Reshaping a nanobody against a heptose phosphatase

The target was D,D-heptose 1,7-bisphosphate phosphatase from Ignavibacteria. The site on it was a patchwork of loops and helices, with aromatic side chains lying alongside several arginines.

Target sequence: MKPSSRALFLDRDGTINEEVHFLSSPNEVRLIPGSAKAIREARQHGYKVFIITNQSGIARGYLTEIDLHHVHKRLLHLLAEEEAFIDDIYYCPHHPEAGIPPLNTVCPCRKPKPGMLLKAQEEHGVDLSQSFVIGDRIIDIETGHNAGARSILVLTGYGTTERSQLETSPTAKPEYIAQNLLDAVRYILSLNHQTNRENP

Starting nanobody: QVQLQESGGGLVQPGGSLRLSCAASGSIGRFIAMGWYRQDPGKGRELVALITDGGRTIYAGSVKGRFTISRDNAKNTVYLEMSSLKPEDTAVYYCNAVLLSRYDDRKDFWGQGTQVTVSS

Computed backbone of the complex, before any changes:
């Protein structure tokens, strides 16, 4: 198969919405300012936009997949109010040590493994080498590296703490460190402007 | 270096009460959740109760209304008030704390366990 689209793969908590740890109810969903605008701008410039998220709270018994569905429905609603749309949502419900069978298992999908990106490539025809992973944790950077994608760290959520660890990390460095998702997207779009001065 | 120490287990009659405590040491923690699991011999651990650093609580259905979890962030201590105890509550109870790990999304620490026995 020939990949034909570029994509942004966004972490959910701490990148799109405020981190509240084991988010389990629609009424807890709060967008980080600028997130909807970032997603809208990326899509306006031809990027598909996906969410990739570790949700070990499901394995731990803290929430159900039905709870997660309601959380995601609310998140998508808040984004749509600002004309921002997500092409698909991928989540990992597993944890290798914590929780209940069958979810307390080693899996291919839990970040920093690239399984969610590989699934999006298969299902949506994404060119991972032209795509970015954007998140607030070093595991997001590693996920991008492990999938052959580019990566950006945002300083929302845990990003400031994670940045202080980068100098001593054996992990590949992010291409850019952005203040927030909007800054990350605008960096990405500026790369296209530099390579084509006559682009609209 | 994180260590969790449970206390408060023991033998109690049906209908009785116990209070479990779990104190964390060695942590300069961002414990995002603390809680209690229990385990019957030969079975996996099951969640009993959880409390997040923001105070949200979750209980297993079998203990709702009988058990109360609480947390003292200043002491890095989690408590489980158990009332109306039943023989089915007999198990080893393990304290659990979840820390945000640099290289893992979440890292779990476990105590050594404390026996709760409910028998007539």
């Amino acid at each position: 198969m020939k990949p034909s689209s570029r994509a942004l793969f966004l972490d959910r908590d701490g990148t799109i919405n405020e981190e509240v740890h084991f988010l389990s109810s629609p009424n807890e969903v709060r967008l980080i300012p600028g997130s909807a605008k970032a997603i809208r701008e990326a899509r306006q410039h031809g990027y598909k936009v996906f969410i990739i998220t570790n949700q070990s709270g499901i394995a731990r018994g803290y929430l159900t997949e039905i709870d997660l569905h309601h959380v995601h429905k609310r998140l998508l609603h808040l984004l749509a109010e600002e004309e921002a749309f997500i092409d698909d949502i991928y989540y990992c419900p597993h944890h290798p040590e914590a929780g209940i069978p069958p979810l307390n298992t080693v899996c291919p999908c839990r970040k920093p493994k690239p399984g969610m990106l590989l699934k999006a490539q298969e299902e949506h025809g994404v060119d991972l080498s032209q795509s970015f992973v954007i998140g607030d944790r070093i595991i997001d950077i590693e996920t991008g590296h492990n999938a052959g994608a580019r990566s950006i760290l945002v300083l929302t959520g845990y990003g400031t703490t994670e940045r202080s660890q980068l100098e001593t990390s054996p992990t590949a460095k992010p291409e850019y460190i952005a203040q927030n998702l909007l800054d990350a997207v605008r960096y990405i779009l500026s790369l296209n402007h530099q390579t084509n001065r006559e682009n609209p | 270096q994180v260590q969790l120490q449970e206390s408060g287990g023991g033998l109690v009659q049906p209908g009785g009460s116990l209070r479990l405590s779990c104190a964390a040491s060695g942590s300069i923690g961002r414990f995002i959740a603390m809680g209690w699991y229990r385990q019957d011999p030969g079975k996996g651990r099951e969640l009993v109760a959880l409390i997040t650093d923001g105070g949200r609580t979750i209980y297993a259905g079998s203990v709702k209304g009988r058990f109360t979890i609480s947390r003292d962030n200043a002491k890095n201590t989690v408590y489980l008030e158990m009332s109306s105890l039943k023989p089915e509550d007999t198990a080893v109870y393990y304290c659990n704390a979840v820390l945000l790990s640099r290289y893992d999304d979440r890292k779990d620490f476990w105590g050594q366990g404390t026996q709760v026995t409910v028998s007539s």

Nothing here was measured in a laboratory: the structures and binding outcomes were all computed predictions. Residues were numbered sequentially along each chain, without an antibody numbering scheme.

At the start, the nanobody's CDR1 loop lay against target H21 and F22, while CDR2 covered target Y62 and made hydrogen bonds to H21, F22 and S24. CDR3 stretched across target R60, R137 and Y158, pairing an aspartate with each of those arginines. Every variant was made from the best design so far and compared with it.

I32V/L100W/S101G/K107D gave a predicted gain and was carried forward. In CDR3, leucine 100 had rested on target R137 and Y158, whereas the broader tryptophan ring spanned Y158 and H21. Binder V32 kept target H21 but let go of F22, G101 lacked the serine's backbone hydrogen bond to target R137, and position 107 stayed out of steady contact. Binder D105 also gained a salt bridge to target R110. The added aromatic surface may have helped, though no replacement was tested alone.

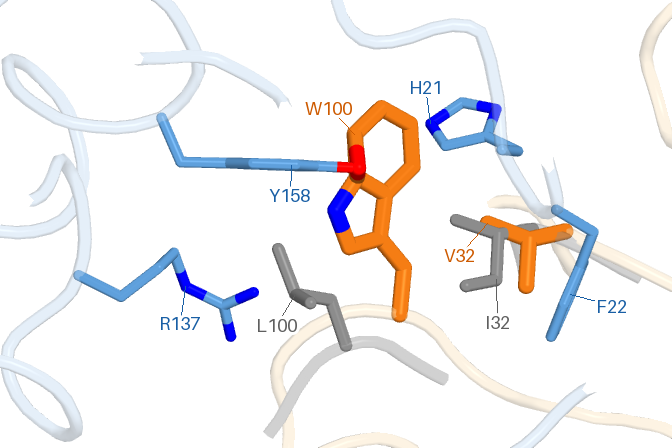
L100W and I32V, with old side chains in gray, new ones in orange, and target H21, F22, R137 and Y158 in blue. Only one of the repeated predictions is pictured each time, with dashes for its possible hydrogen bonds; the text goes by what most predictions agree on, which may be fewer bonds.

D53Y/N96Q ranked worse. The longer glutamine in CDR3 turned a marginal contact with target Y62 into a hydrogen bond, but binder I58 stopped packing against that ring. In CDR2, the tyrosine gave up the aspartate's hydrogen bond to target H21 and found no lasting partner. New polar contacts evidently did not guarantee a better design.

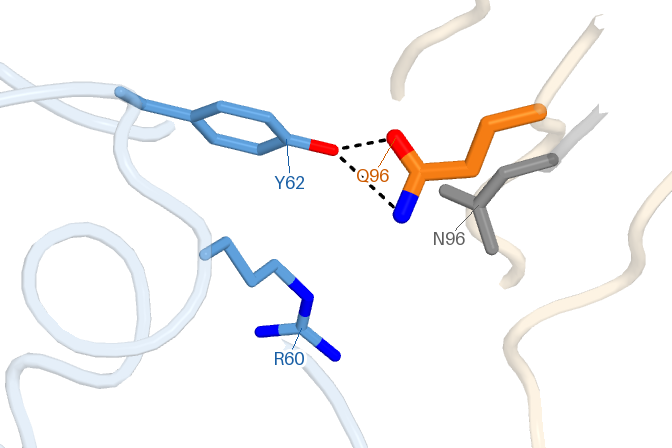
N96Q beside target R60 and Y62.

V32Y/R56K/D104E/D108E brought a large predicted loss. The variant could not be placed reliably on the target, so only the old contacts offered clues. Binder V32 had touched target H21, R56 had hydrogen-bonded to target S24, and D108 had paired with target R60. All the charges were preserved, which suggested that side-chain length and shape mattered somewhere in this set.

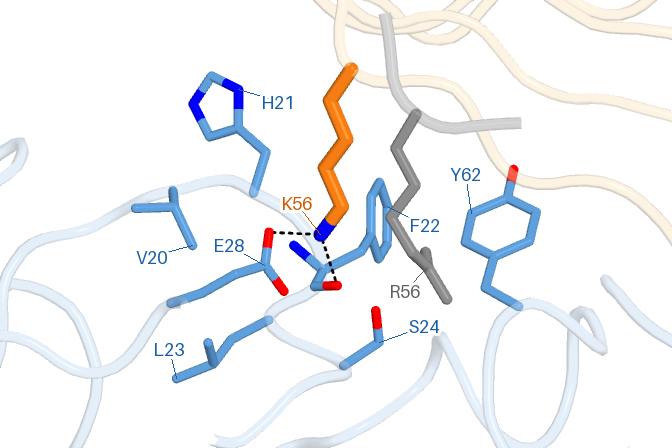
R56K among target F22, S24, E28 and Y62.

A33S/D53A/D108R ranked far worse, and no dependable binding geometry emerged. Binder A33 had only grazed target F22 and Y62, and D53 had bonded to target H21. The reversal at 108 was a plausible cause, since it exchanged the salt-bridge partner of target R60 for another positive charge, but it was not isolated.

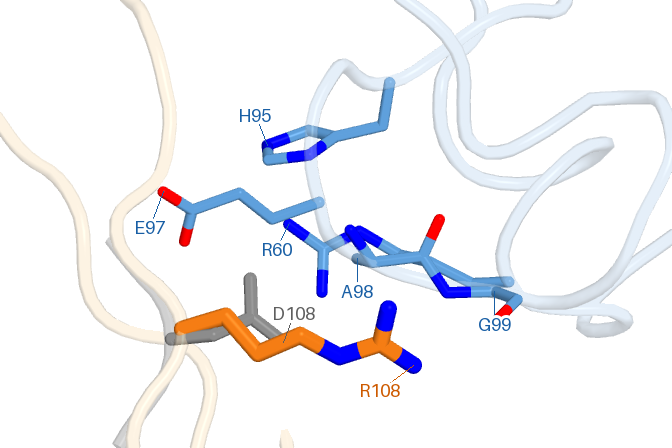
D108R laid onto the earlier design's pose, near target R60, H95 and E97.

With D53L/I58F/V98E, the predicted loss was large and the pose uncertain. Binder I58 had lain against target Y62, and V98 against target R60. A glutamate near an arginine can look attractive, yet an arginine also offers a hydrocarbon stem for packing, and burying a charge there can be costly. That cost, or the added bulk at 58, may have contributed.

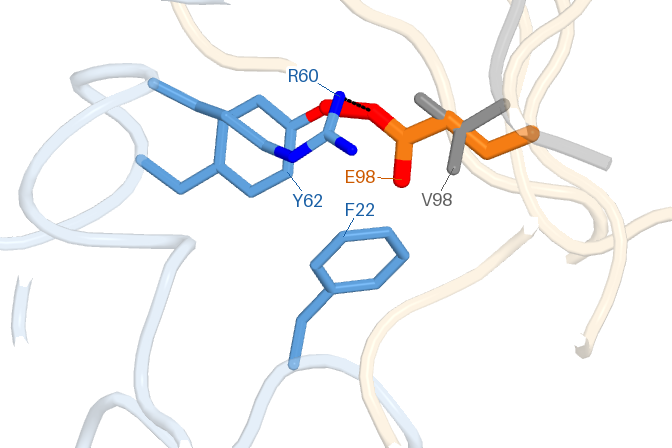
V98E with target F22, R60 and Y62.

A33G/G54D/W100P/D104T ranked worse. Proline kept neither of the tryptophan's contacts with target H21 and Y158, while the other replaced positions touched the target lightly or not at all. The nanobody shifted, bringing its framework Y37 to target R60 and A98 but taking its I58 off target Y62. Losing the large ring was a likely part of the cost.

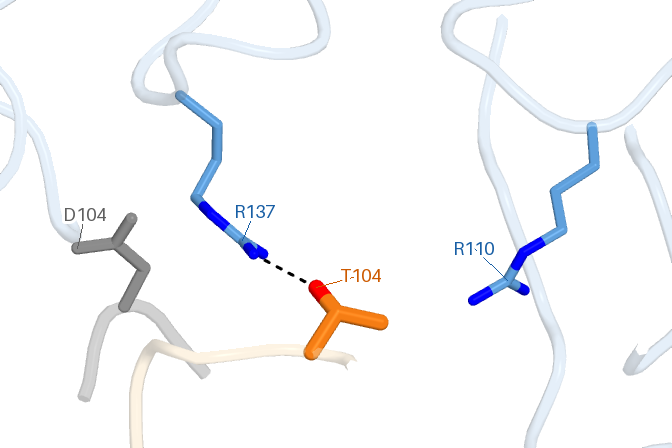
D104T near target R110 and R137, with the old binder laid onto the new pose.

R56M/V98A/G101D produced a large predicted loss, without a trustworthy model of the complex. Methionine could not reproduce the arginine's hydrogen bond to target S24, and alanine offered less surface to target R60 than valine had. Aspartate also added a side chain where glycine had just brushed target R137. Any of these could have mattered.

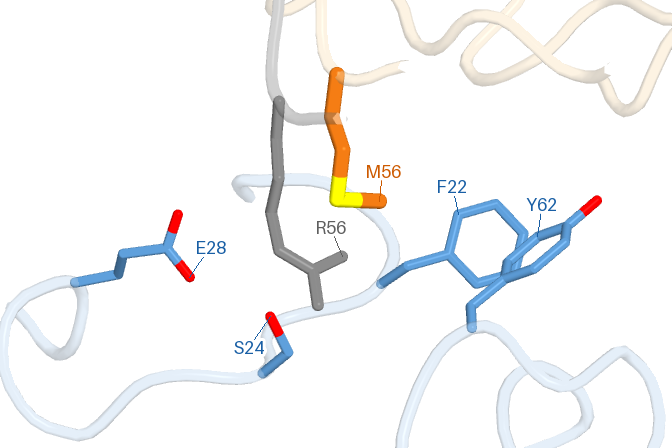
R56M next to target F22, S24, E28 and Y62.

L50I/D53F/D104M ranked far worse, leaving the binding mode unresolved. Binder L50 had packed against target Y62, and isoleucine moved the side chain's branch closer to the backbone. The other replacements put hydrophobic groups where aspartates had met target H21 or skimmed R137 and I139. The old contacts did not single out a cause.

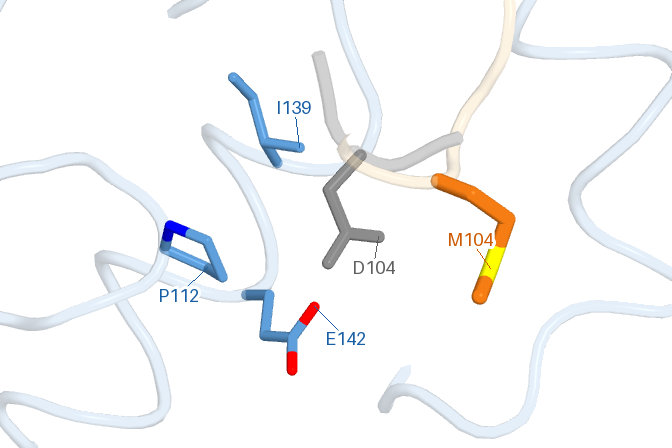
D104M with target P112, I139 and E142.

For D53T/W100P, the result was a large predicted loss and no settled pose. Binder D53 and W100 had both engaged target H21, and the tryptophan had also reached Y158. Proline offered much less surface and constrained the CDR3 backbone, so it again came under suspicion, although the threonine's share was unknown.

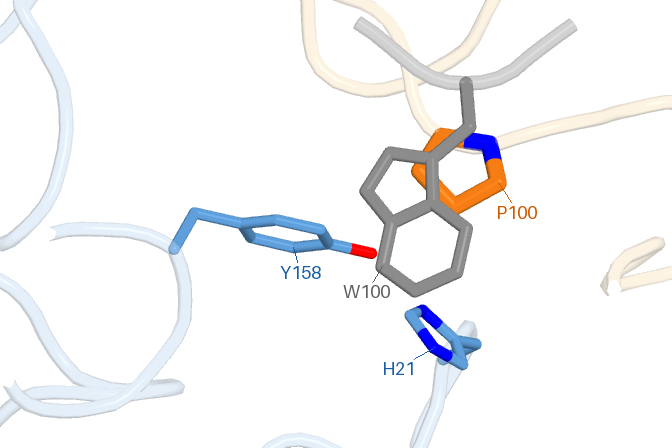
W100P with target H21 and Y158.

G29D/D53K ranked better and became the best design so far. Position 29 in CDR1 had no steady target contact before or after. Lysine 53 only grazed target H21, where aspartate had made a hydrogen bond, and binder W100 gained packing against target R137. These contacts did not fully explain the gain, but they showed that the bond from D53 was dispensable, despite its replacement in so many losing variants.

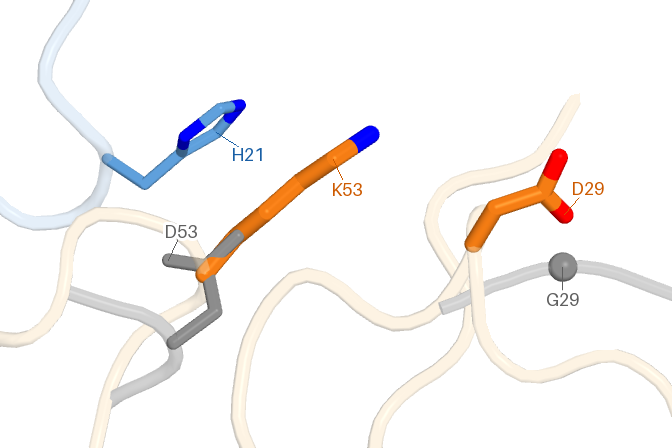
D53K and G29D, shown with target H21.

F31L/T52L/V98I/D104T ranked far worse, and its placement was unreliable. By now binder D104 had a hydrogen bond to target N54 and a salt bridge to R137, and neutral threonine could not preserve that charge pair. Isoleucine also enlarged the side chain against target R60. Crowding there was one possible explanation, since every variant that replaced binder V98 had fared badly.

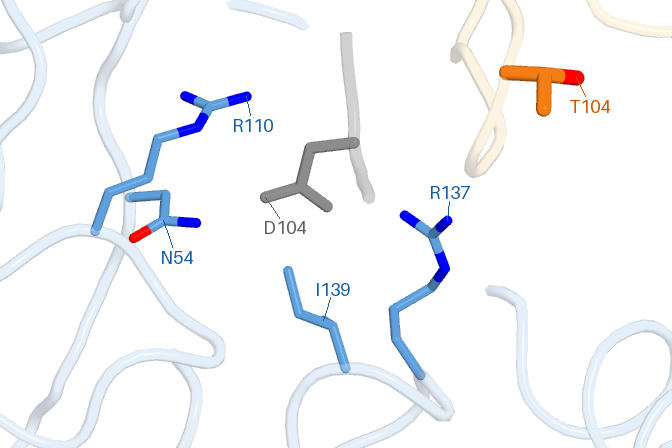
D104T laid onto the earlier design's pose, among target N54, R110, R137 and I139.

I28L/W100P/R106Y led to a predicted loss. Tyrosine 106 hydrogen-bonded to target H21 and packed against H21 and F22, where arginine had merely skimmed H95 and P96. However, proline 100 kept only target Y158, binder V98 moved from target R60 to F22, and binder Y103 lost target R110 and P112. Position 28 remained out of contact. The lost contacts may have outweighed what the tyrosine added.

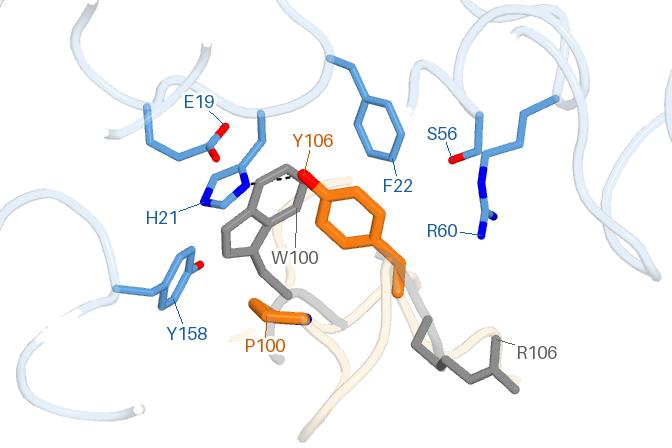
R106Y and W100P near target H21, F22, R60 and Y158, with the old binder laid onto the new pose.

R30G/R102L/R106Y ranked far worse and yielded no convincing complex. Binder R30 had lacked a steady partner, but R102 in CDR3 had formed a salt bridge with target E142 and hydrogen bonds to S169 and T171. A leucine side chain could supply none of these, making it a reasonable suspect.

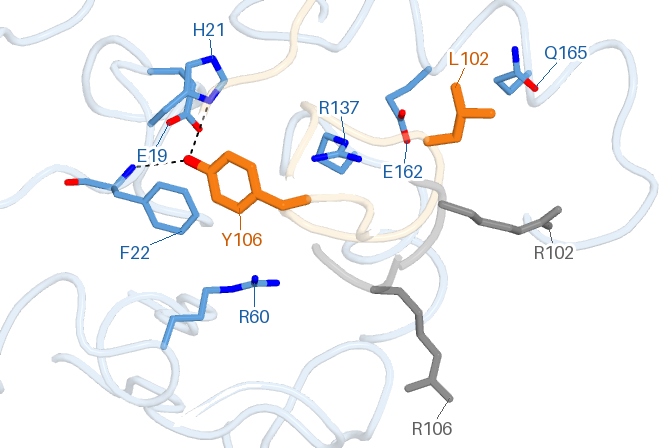
R102L and R106Y with target H21, F22, R137, E162 and Q165.

K53V/D104T/R106Y delivered a predicted gain, and all three replacements were kept. Tyrosine 106 settled against target F22, this time with binder W100 and R102 still present. Valine 53 made no steady contact, and threonine 104 gave up the aspartate's bonds to target N54 and R137, so that acid was not essential. The pose shifted and drew in the framework: binder Y37 bonded to the backbone of target R60 and packed against A98, while binder R45 made a backbone hydrogen bond with target G99. The aromatic contact and the framework's involvement plausibly both helped.

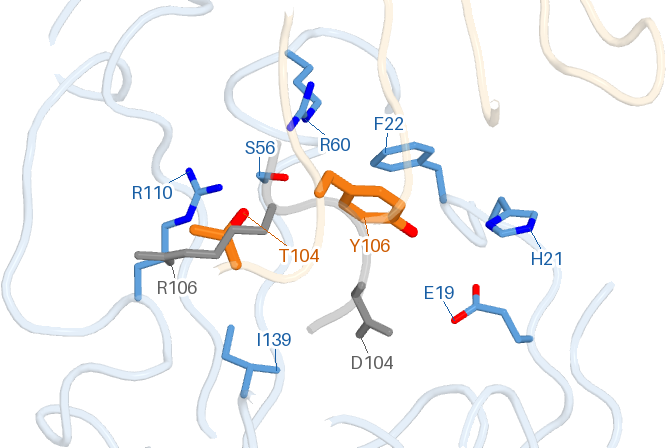
R106Y and D104T near target H21, F22, R110 and I139, with the old binder laid onto the new pose.

R30S/I58L/W100L/Y106P came with a large predicted loss, and its pose could not be established. It removed two rings from CDR3, the tryptophan against target R137 and Y158 and the tyrosine against target F22. It also reshaped the side chain on target Y62. Disturbing these packing sites together was probably more than the interface could absorb.

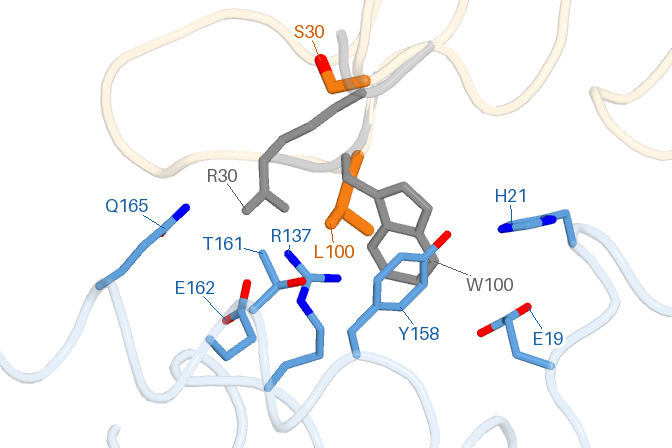
W100L and R30S, shown with target H21, R137, Y158 and T161.

I28L/L50D/T52L ranked better and was adopted. In CDR2, leucine 50 had simply packed against target Y62, whereas aspartate kept that contact and added a hydrogen bond, a natural pairing for a carboxylate and a tyrosine hydroxyl. Leucine 52 came lightly against target H21, F22 and Y62, and position 28 still had no partner. Binder R56 lost a salt bridge to target E28, a cost that the new contacts may have repaid.

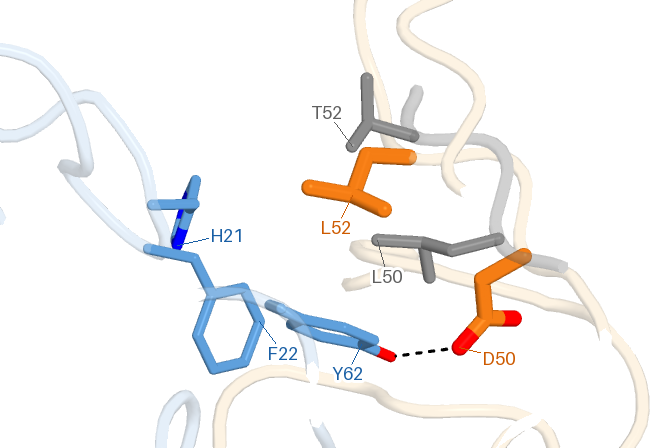
L50D and T52L beside target H21, F22 and Y62.

R56A/G101A resulted in a large predicted loss. Shortening the CDR2 arginine erased its hydrogen bonds to target S24 and the backbone of F22. Alanine 101, in contrast, retained the glycine's backbone bond to target R137. The contacts therefore pointed to binder R56, although a cost from the extra methyl group at 101 could not be excluded.

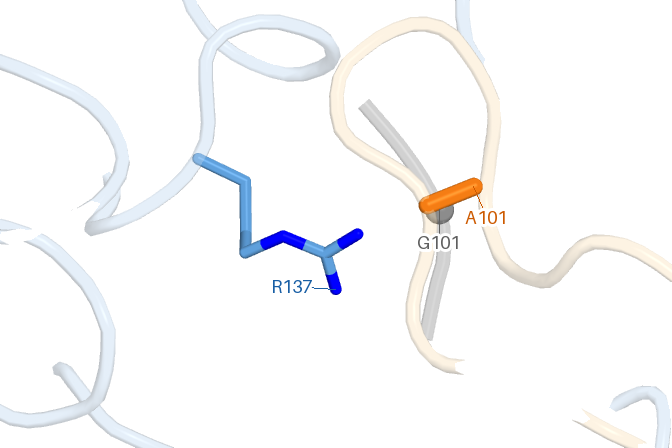
G101A next to target R137.

The best design overall was the one produced by I28L/L50D/T52L. It carried I28L/G29D/I32V/L50D/T52L/D53V/L100W/S101G/D104T/R106Y/K107D relative to the starting nanobody, ranked far better than that design, and had a confidently predicted interface.

Final nanobody: QVQLQESGGGLVQPGGSLRLSCAASGSLDRFVAMGWYRQDPGKGRELVADILVGGRTIYAGSVKGRFTISRDNAKNTVYLEMSSLKPEDTAVYYCNAVLWGRYTDYDDFWGQGTQVTVSS

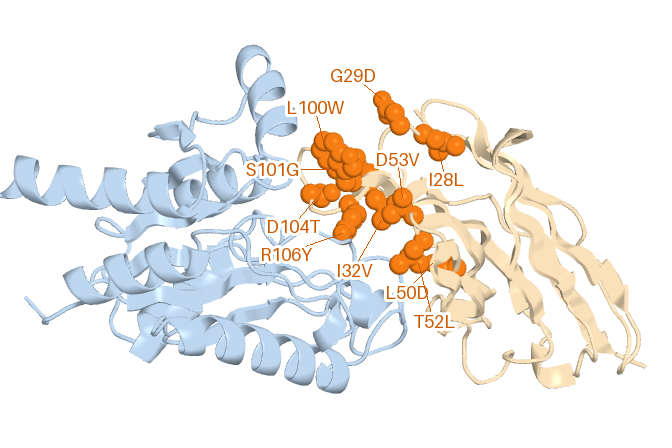
The whole final complex, with the target in pale blue, the binder in pale orange, and side chains that differ from the start as orange spheres.

Against this target, the predictions favored aromatic packing surrounded by well-placed polar anchors. In CDR3, that meant tryptophan at 100 against target Y158 and T161, tyrosine at 106 against target H21 and F22, and a compact valine at 98 against target R60. Binder aspartates at 105 and 108 paired with target R110 and R60, respectively, while the loop's backbone held target R137. In CDR2, the predictions favored arginine at 56 for target F22 and S24, with aspartate at 50 and isoleucine at 58 around target Y62. Binder V32 covered target H21 and F22, and framework Y37, R45, E46 and W110 extended the interface along the target loop from E97 to I100.

The changes to avoid, judging from variants that all mixed several replacements, were proline at binder position 100, a positive charge at 108, and the loss of R56, V98 or R102. Binder positions 53 and 104 were more negotiable than their bonds suggested, since the best-ranked design kept neither aspartate.